# Shaping an antibody against a lipoyl-binding domain

A histidine, the only one in the target sequence, sits in a loop beside a patch of valines, acidic side chains and exposed backbone. This is the site an antibody Fv faces on a lipoyl-binding domain-containing protein from Alphaproteobacteria. Every structure and binding outcome here is a computer prediction, with nothing measured experimentally.

Target: MATRIVVPQLGNEITEAEVTEFHVAVGDTVVEGDAVATITTTKMAVEIETPENGEIASVDVEEGSIVKIGTTLCTLS

Starting antibody: VH: QVQLVQSGAEVKKPGASVKVSCKAFGYTFTSSLSHWVRQAPGQGLEWVGWINPDTGSTNYAQKFQGRVTMTRDTSISTAYMELSRLRSDDTAVYYCARTIVRRGFMDIWGQGTMVTVSS VL: DIQMTQSPSSVSASVGDRVTIACRASESVFTFLNWYQQRPGKAPQLLIYAASNLQSGVPSRFSGSGSGTDFTLTINSLQPEDFATYYCQQYKMVPITFGGGTKLEIK

This is the structural model for those sequences.
């Protein structure tokens, strides 16, 4: 079963963000709390953390993409 | 200085198993993935799988699932690939290769181990 | 699984020629695409990573381009040592997959 790391709710009125950097690649091991990506809204940069331990199975969006709340950024296996 | 050195050629009969080793030199073994890639004579490269030497976690290509086992011994910086129930079409050179963390490319390859399966 | 298709499967060219080799992915791999050179009887060696970046020590006559599904390796001014087989490889998702290879023969 694959775990999806998604763009979280970022506050009222924020519906999208730009993916500015990935900190992982396919095959990397992560532990709960590790930063996997930085996303940027009009107001701030946010580090997205993995919610659990795992291994990166895919990177699901490109750096530079504009993504909505709930979009899968990468997938753990 | 950074290199991967593999065990020697093997000749096996169908139905046997083979275990190939890959010893790492000149870098921190547990900070990279160890891949196994094979190449049948005159053919292209085929990914077999990887092992994370730090965790022991593995990922195998589906066609090898159930026949391949990848292990490692971190005390001697060595990765292993064992392939069971060998068939003649498993005849190939088996390479190990490493990927640098966060990069996803195989920058260092072992010299290859020829495994010949014949009756 | 992401299938990688290379063309041509072989090409014959002269020293000094410019050669292009194509690699196509069955779905977008973004820029997560590497190129390897394999000389006869040798292990593969990394040439290009992340579609367009030359690995350290690779001559500048090699270049890579493309994103998404279509990628090109270009060799300008072929040298005798460029006789080899070239492979593309995606790392966007598991399982890791390679193209079928392009054999470059020098006349």
């Amino acid at each position: 079963m694959a775990t999806r790391i998604v763009v979280p709710q970022l506050g009222n009125e924020i519906t999208e963000a730009e993916v500015t950097e990935f900190h992982v690649a396919v095959g990397d091991t992560v532990v709960e709390g590790d930063a996997v990506a930085t996303i940027t809204t009009t107001k701030m940069a946010v580090e997205i953390e993995t919610p659990e331990n795992g291994e990166i199975a895919s990177v699901d969006v490109e750096e530079g993409s504009i993504v909505k709340i709930g979009t899968t950024l990468c997938t753990l296996s | 200085q950074v290199q991967l050195v593999q065990s020697g050629a093997e000749v096996k009969k169908p139905g046997a198993s083979v275990k190939v080793s890959c010893k790492a030199f000149g870098y921190t073994f547990t900070s990279s993935l160890s891949h196994w890639v094979r190449q049948a004579p005159g053919q292209g490269l085929e990914w077999v799988g990887w092992i994370n030497p730090d965790t022991g976690s593995t990922n195998y290509a589906q066609k090898f699932q159930g026949r391949v086992t990848m292990t490692r011994d971190t005390s001697i910086s060595t990765a292993y690939m064992e392939l069971s129930r060998l068939r003649s079409d498993d005849t190939a050179v088996y390479y190990c290769a490493r990927t640098i963390v966060r990069r996803g490319f195989m920058d260092i390859w072992g010299q290859g181990t020829m495994v010949t399966v014949s009756s | 699984d992401i299938q990688m298709t290379q063309s041509p499967s072989s090409v014959s060219a002269s020293v000094g020629d410019r050669v292009t080799i194509a690699c196509r992915a069955s779905e977008s791999v973004f820029t997560f695409l590497n190129w390897y050179q394999q000389r006869p009887g040798k292990a593969p060696q990394l040439l290009i990573y992340a579609a367009s970046n030359l690995q350290s020590g690779v001559p500048s006559r090699f270049s890579g381009s493309g994103s998404g599904t279509d990628f090109t390796l270009t060799i300008n001014s072929l040298q005798p040592e460029d006789f080899a087989t070239y492979y593309c490889q995606q790392y966007k998702m598991v399982p890791i997959t390679f193209g079928g290879g392009t054999k470059l023969e020098i006349k």

HC and LC denote the antibody's heavy and light chains, each numbered sequentially, and the CDRs are its binding loops. Each round changes the parent, the best design so far.

## CDR-H3, the light-chain loops and their neighbours

Problem: What do HC Gly104 to Ala and LC Lys92 to His do?

Solution: They are predicted to be strongly deleterious. In the parent, LC Lys92 in CDR-L3 shares a backbone hydrogen bond with target Val59, while HC Gly104 in CDR-H3 makes no lasting contact. The variant cannot be placed reliably, so contacts offer no explanation.

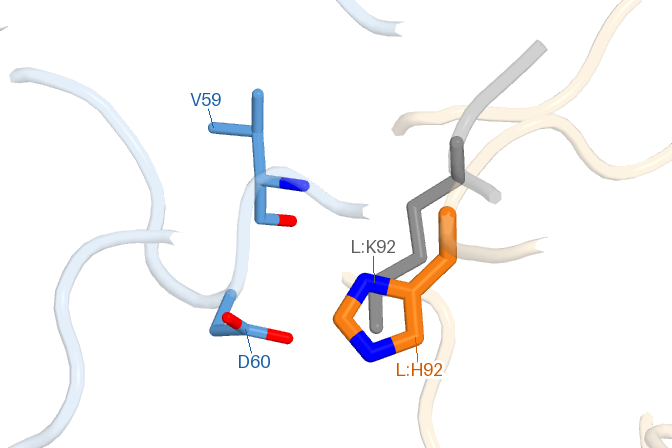
LC Lys92 to His near target Val59 and Asp60, with the old side chain gray, the new one orange and target residues blue. In every panel, a dashed line is a polar contact in that particular model; the discussion ignores those that don't recur across predictions.

Problem: How about HC Arg102 to Asn with LC Phe32 to Asp?

Solution: The pair ranks far worse, and its placement is uncertain. HC Arg102 in CDR-H3 lies against target His23, hydrogen-bonds to that residue's backbone, and bonds through its own backbone to target Asp28. LC Phe32 in CDR-L1 covers target Val59. Asparagine may lack the reach, and aspartate probably suits a valine neighbour poorly.

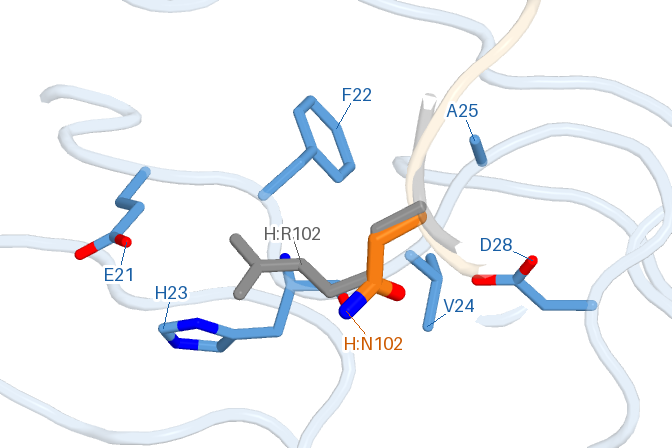
HC Arg102 to Asn near target His23 and Asp28.

Problem: What follows from HC Asp54 to Asn and LC Phe30 to His?

Solution: Severe damage is predicted, with no dependable binding arrangement. LC Phe30 in CDR-L1 rests across target Asp60, Val61 and Glu62, whereas HC Asp54 in CDR-H2 has no regular partner. A smaller, more polar ring may cover that loop less well.

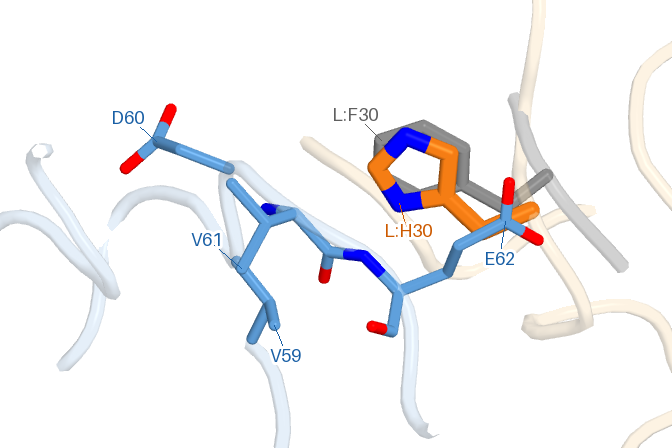
LC Phe30 to His beside target Val59 to Glu62.

Problem: And HC Arg102 to Trp with LC Phe30 to Tyr?

Solution: These are expected to hurt badly, and the complex is unresolved. Tryptophan removes the flexible, charged donor beside target His23, while tyrosine adds a hydroxyl that may crowd the loop around target Val61.

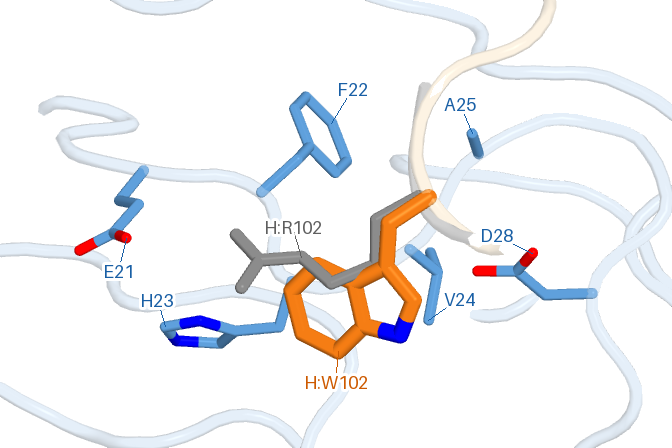
HC Arg102 to Trp near target His23 and Asp28.

Problem: What if LC Phe30 to Tyr accompanies LC Lys92 to Thr?

Solution: This also ranks far worse, without a trustworthy placement. The tyrosine may again be responsible, or branched threonine may disturb the backbone bond to target Val59.

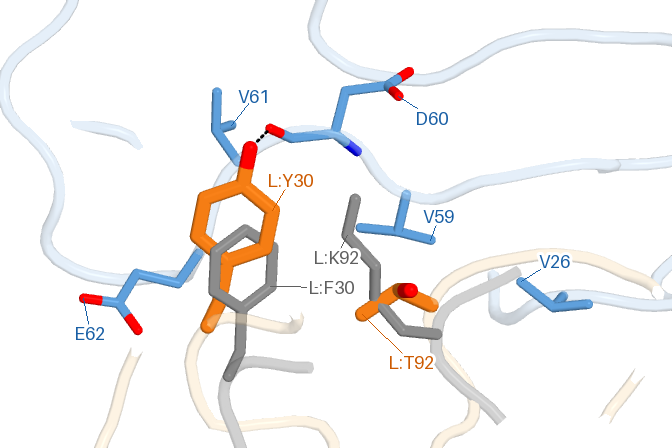
LC Phe30 to Tyr and LC Lys92 to Thr beside target Val59 to Glu62.

Problem: How do HC Leu33 to Asn and HC Arg102 to Tyr fare?

Solution: They are predicted to be deleterious. HC Leu33 in CDR-H1 sits against target Gly27, a contact that polar asparagine may weaken, and tyrosine may miss the bond to target His23. The new contacts remain uncertain.

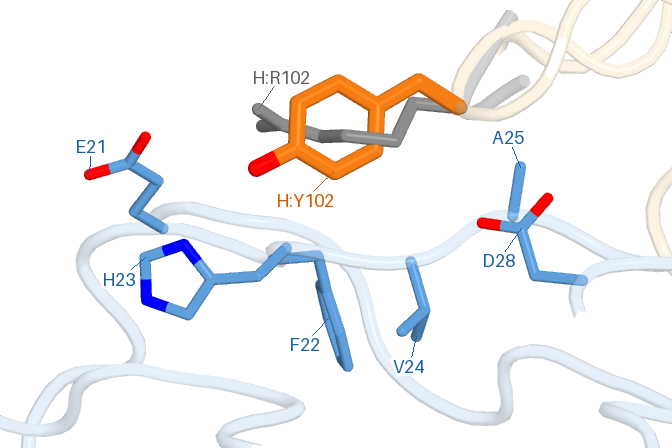
HC Arg102 to Tyr near target His23 and Asp28.

## CDR-H2 and the surrounding loops

Problem: What comes of HC Thr55 to Ser with LC Phe30 to Ile?

Solution: The design ranks worse and finds no clear orientation. HC Thr55 in CDR-H2 only grazes target Thr29, so losing the flat ring over target Asp60 to Glu62 seems the likelier cause.

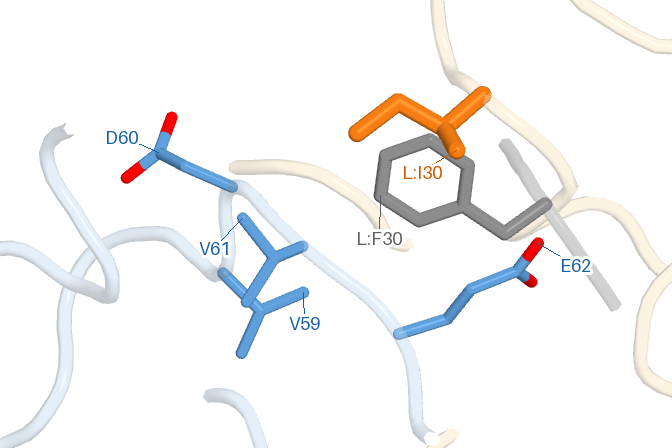
LC Phe30 to Ile beside target Val59 to Glu62.

Problem: What about HC Ser57 to His and LC Met93 to Tyr?

Solution: Together they are predicted to be highly damaging. HC Ser57 in CDR-H2 hydrogen-bonds to target Glu55, and LC Met93 in CDR-L3 leans on target Ser58. Rings may be too bulky here, though no reliable structure confirms it.

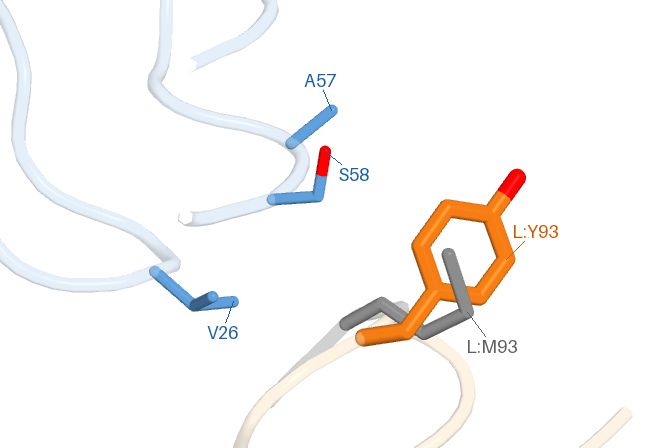
LC Met93 to Tyr near target Val26, Ala57 and Ser58.

Problem: Where do HC Trp50 to Gly and LC Phe30 to Val lead?

Solution: They rank far worse, leaving the binding geometry unsettled. HC Trp50 in CDR-H2 spans target Val26, Gly27 and Glu55, hydrogen-bonding to the last. Removing both aromatic rings probably strips away much of the contact surface.

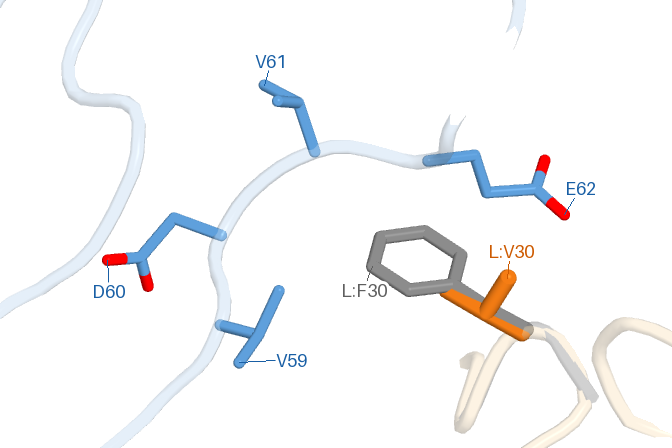
LC Phe30 to Val, laid onto the parent's pose, beside target Val59 to Glu62.

## CDR-H3 and CDR-L3

Problem: What is the effect of HC Arg102 to Thr with LC Met93 to Glu?

Solution: It is expected to hurt, and no convincing complex emerges. Threonine is probably too short to replace arginine at target His23. The role of glutamate near target Ser58 cannot be separated out.

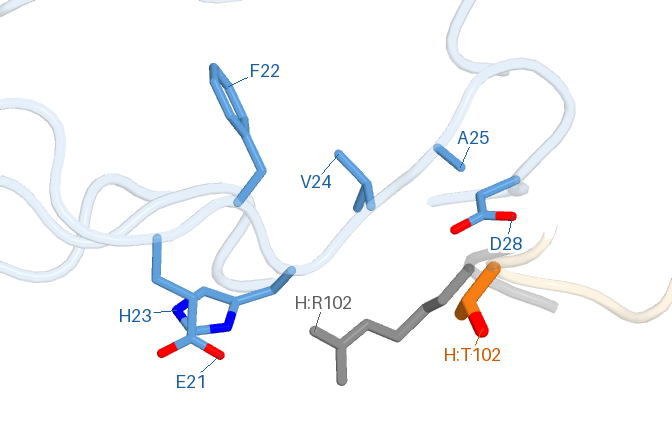
HC Arg102 to Thr near target His23 and Asp28.

Problem: And if HC Arg102 to Thr comes with HC Arg103 to Asn?

Solution: That combination ranks worse, with doubtful placement. HC Arg103 merely brushes target Ala25, so the cost may lie in removing HC Arg102, or in shedding positive charge near an acidic surface.

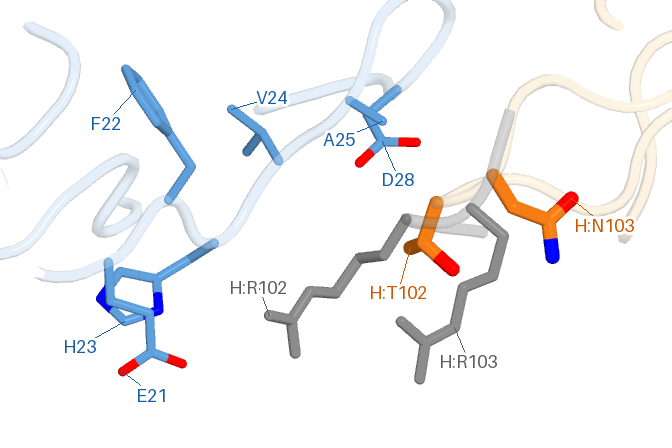
HC Arg102 to Thr and HC Arg103 to Asn near target His23, Ala25 and Asp28.

Problem: What do HC Val101 to Lys and LC Tyr91 to Ala do?

Solution: They are predicted to be beneficial, and both enter the parent. HC Lys101 skims target Asp28, as valine does, and also target Thr29. LC position 91 keeps its faint contact with target Val26. Elsewhere, HC Asn52 settles against target Glu55 and takes over the hydrogen bond from HC Trp50. Charge attraction or a small repositioning could explain the gain.

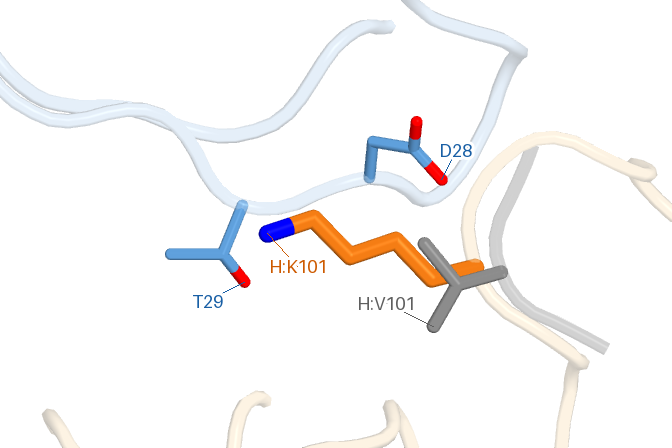
HC Val101 to Lys near target Asp28 and Thr29.

## Around the target's Val59 strand

Problem: How do HC Ser31 to Asp and LC Phe32 to Leu fare?

Solution: The pair ranks far better and is carried forward. HC Asp31 in CDR-H1 lightly meets target Thr29, where serine has no lasting contact. LC Leu32 keeps the contact with target Val59 and may fit it more comfortably, but these small differences do not explain so large a gain.

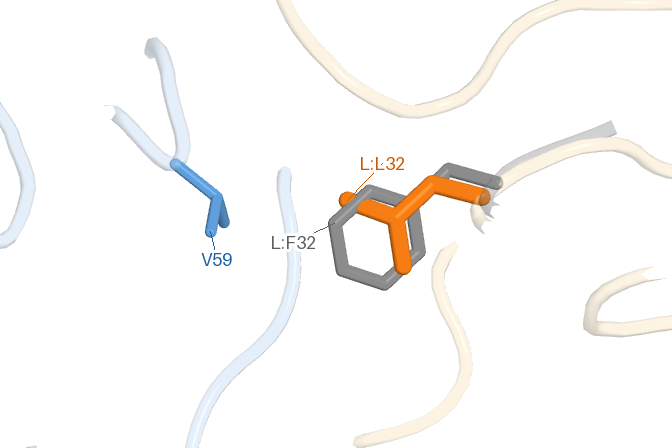
LC Phe32 to Leu beside target Val59.

Problem: What follows from LC Lys92 to Arg and LC Met93 to Glu?

Solution: The prediction is neutral, so the parent stays. Arginine retains the backbone pairing with target Val59 and adds a side-chain bond to that backbone, while glutamate rests on target Ser58 as methionine does. An extra hydrogen bond need not bring a net gain.

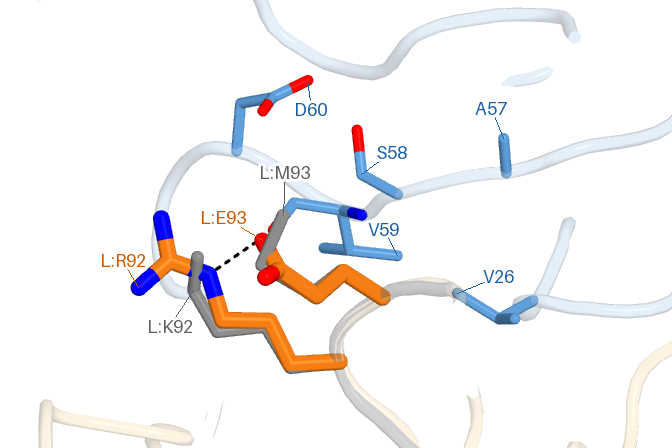
LC Lys92 to Arg and LC Met93 to Glu beside target Ala57 to Asp60.

Problem: What about HC Gly104 to Ala with LC Leu32 to Gly?

Solution: These are expected to hurt greatly. HC position 104 grazes target Ala25 and Val26 either way, but LC Gly32 loses target Val59. HC Leu33 and HC Trp50 also stop pressing against target Glu55, although HC Asn52 gains a bond to target Thr29. A gap left by leucine is a plausible cause, but the alanine may contribute.

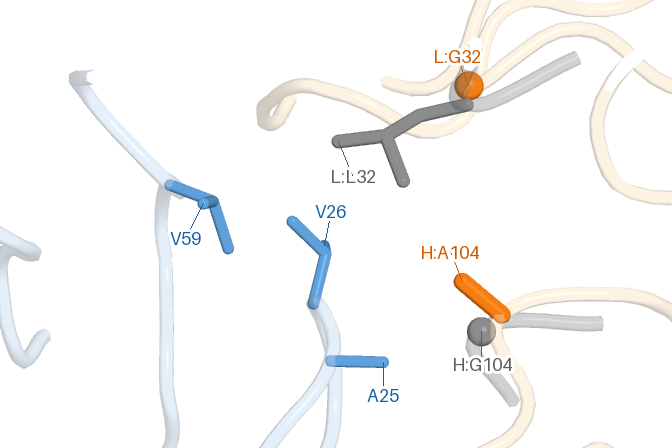
HC Gly104 to Ala and LC Leu32 to Gly near target Ala25, Val26 and Val59.

Problem: What if LC Thr31 to Lys accompanies LC Met93 to Glu?

Solution: This is predicted to be advantageous and becomes the parent. Unlike threonine, LC Lys31 in CDR-L1 just reaches target Glu62, while LC Glu93 preserves the contact with target Ser58. Attraction between the lysine and the acidic loop may help, though neither change is tested alone.

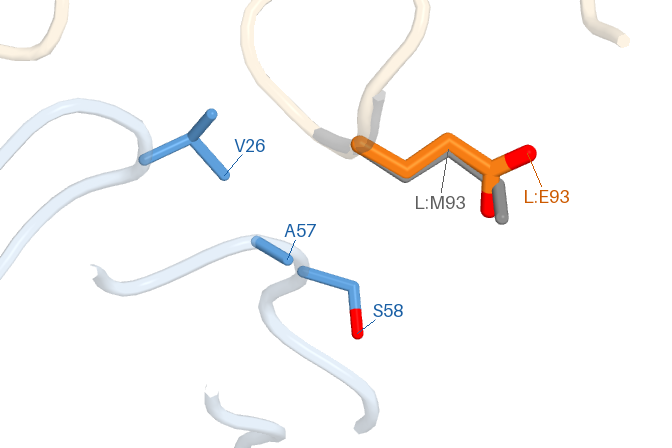
LC Met93 to Glu near target Val26, Ala57 and Ser58.

## The rim and CDR-L3

Problem: Where do HC Asp54 to Asn and LC Gln55 to Glu lead?

Solution: They are predicted to be tolerated without gain, and are not kept. Neither position, in CDR-H2 and CDR-L2 respectively, holds the target before or after. This suggests that LC Phe30 to His drives the loss in the third round, although the parents differ.

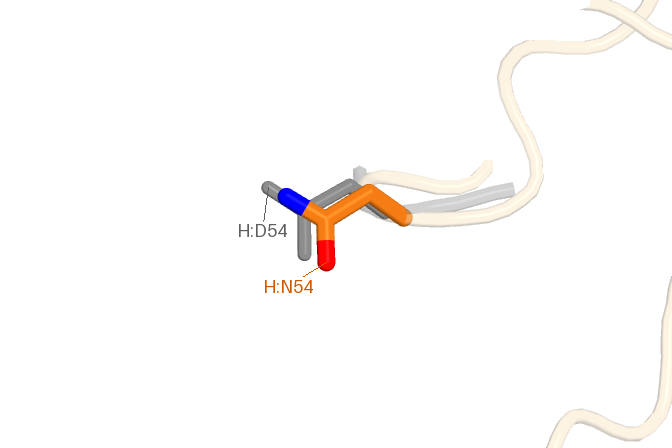
HC Asp54 to Asn, with no target residue close enough to draw.

Problem: What comes of LC Lys31 to Thr and LC Val94 to Pro?

Solution: The variant ranks far worse. LC Thr31 still brushes target Glu62. LC Val94 nestles against target Ala57 and shares a backbone hydrogen bond with it, whereas proline only skims target Val26 and Ala57. Proline has no backbone NH to donate, which probably explains the missing bond. HC Trp50 and HC Asn52 also lose their hold on target Glu55.

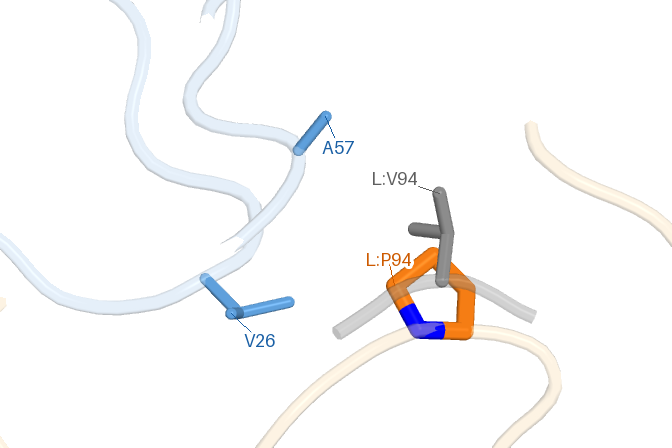
LC Val94 to Pro near target Val26 and Ala57.

## The whole interface

The best design carries HC Asp31 and Lys101 with LC Lys31, Leu32, Ala91 and Glu93. It ranks far better than the start, and its interface is confidently predicted.

Final antibody: VH: QVQLVQSGAEVKKPGASVKVSCKAFGYTFTDSLSHWVRQAPGQGLEWVGWINPDTGSTNYAQKFQGRVTMTRDTSISTAYMELSRLRSDDTAVYYCARTIKRRGFMDIWGQGTMVTVSS VL: DIQMTQSPSSVSASVGDRVTIACRASESVFKLLNWYQQRPGKAPQLLIYAASNLQSGVPSRFSGSGSGTDFTLTINSLQPEDFATYYCQQAKEVPITFGGGTKLEIK

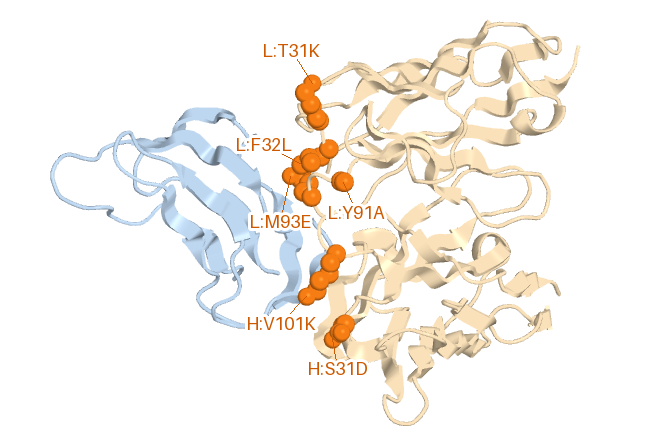
The final complex, with the target pale blue, the antibody pale orange and side chains that differ from the start as orange spheres.

Because changes come in pairs, single-position preferences are inferences. On HC, the predictions favor a long, charged Arg102 at target His23 and Asp28, hydrophobic Leu33 and aromatic Trp50 over target Gly27, and small polar Asn52 and Ser57 bonding to target Glu55.

On LC, they favor the plain aromatic ring of Phe30 across target Asp60 to Glu62, a hydrophobic residue such as Leu32 on target Val59, and backbone bonds from positions 92 and 94 to target Val59 and Ala57. Lysines near target Asp28 and Glu62 may help. They argue against replacing HC Arg102 or LC Phe30, reducing HC Trp50 or LC Leu32 to glycine, placing rings at both HC position 57 and LC position 93, and putting proline at LC position 94.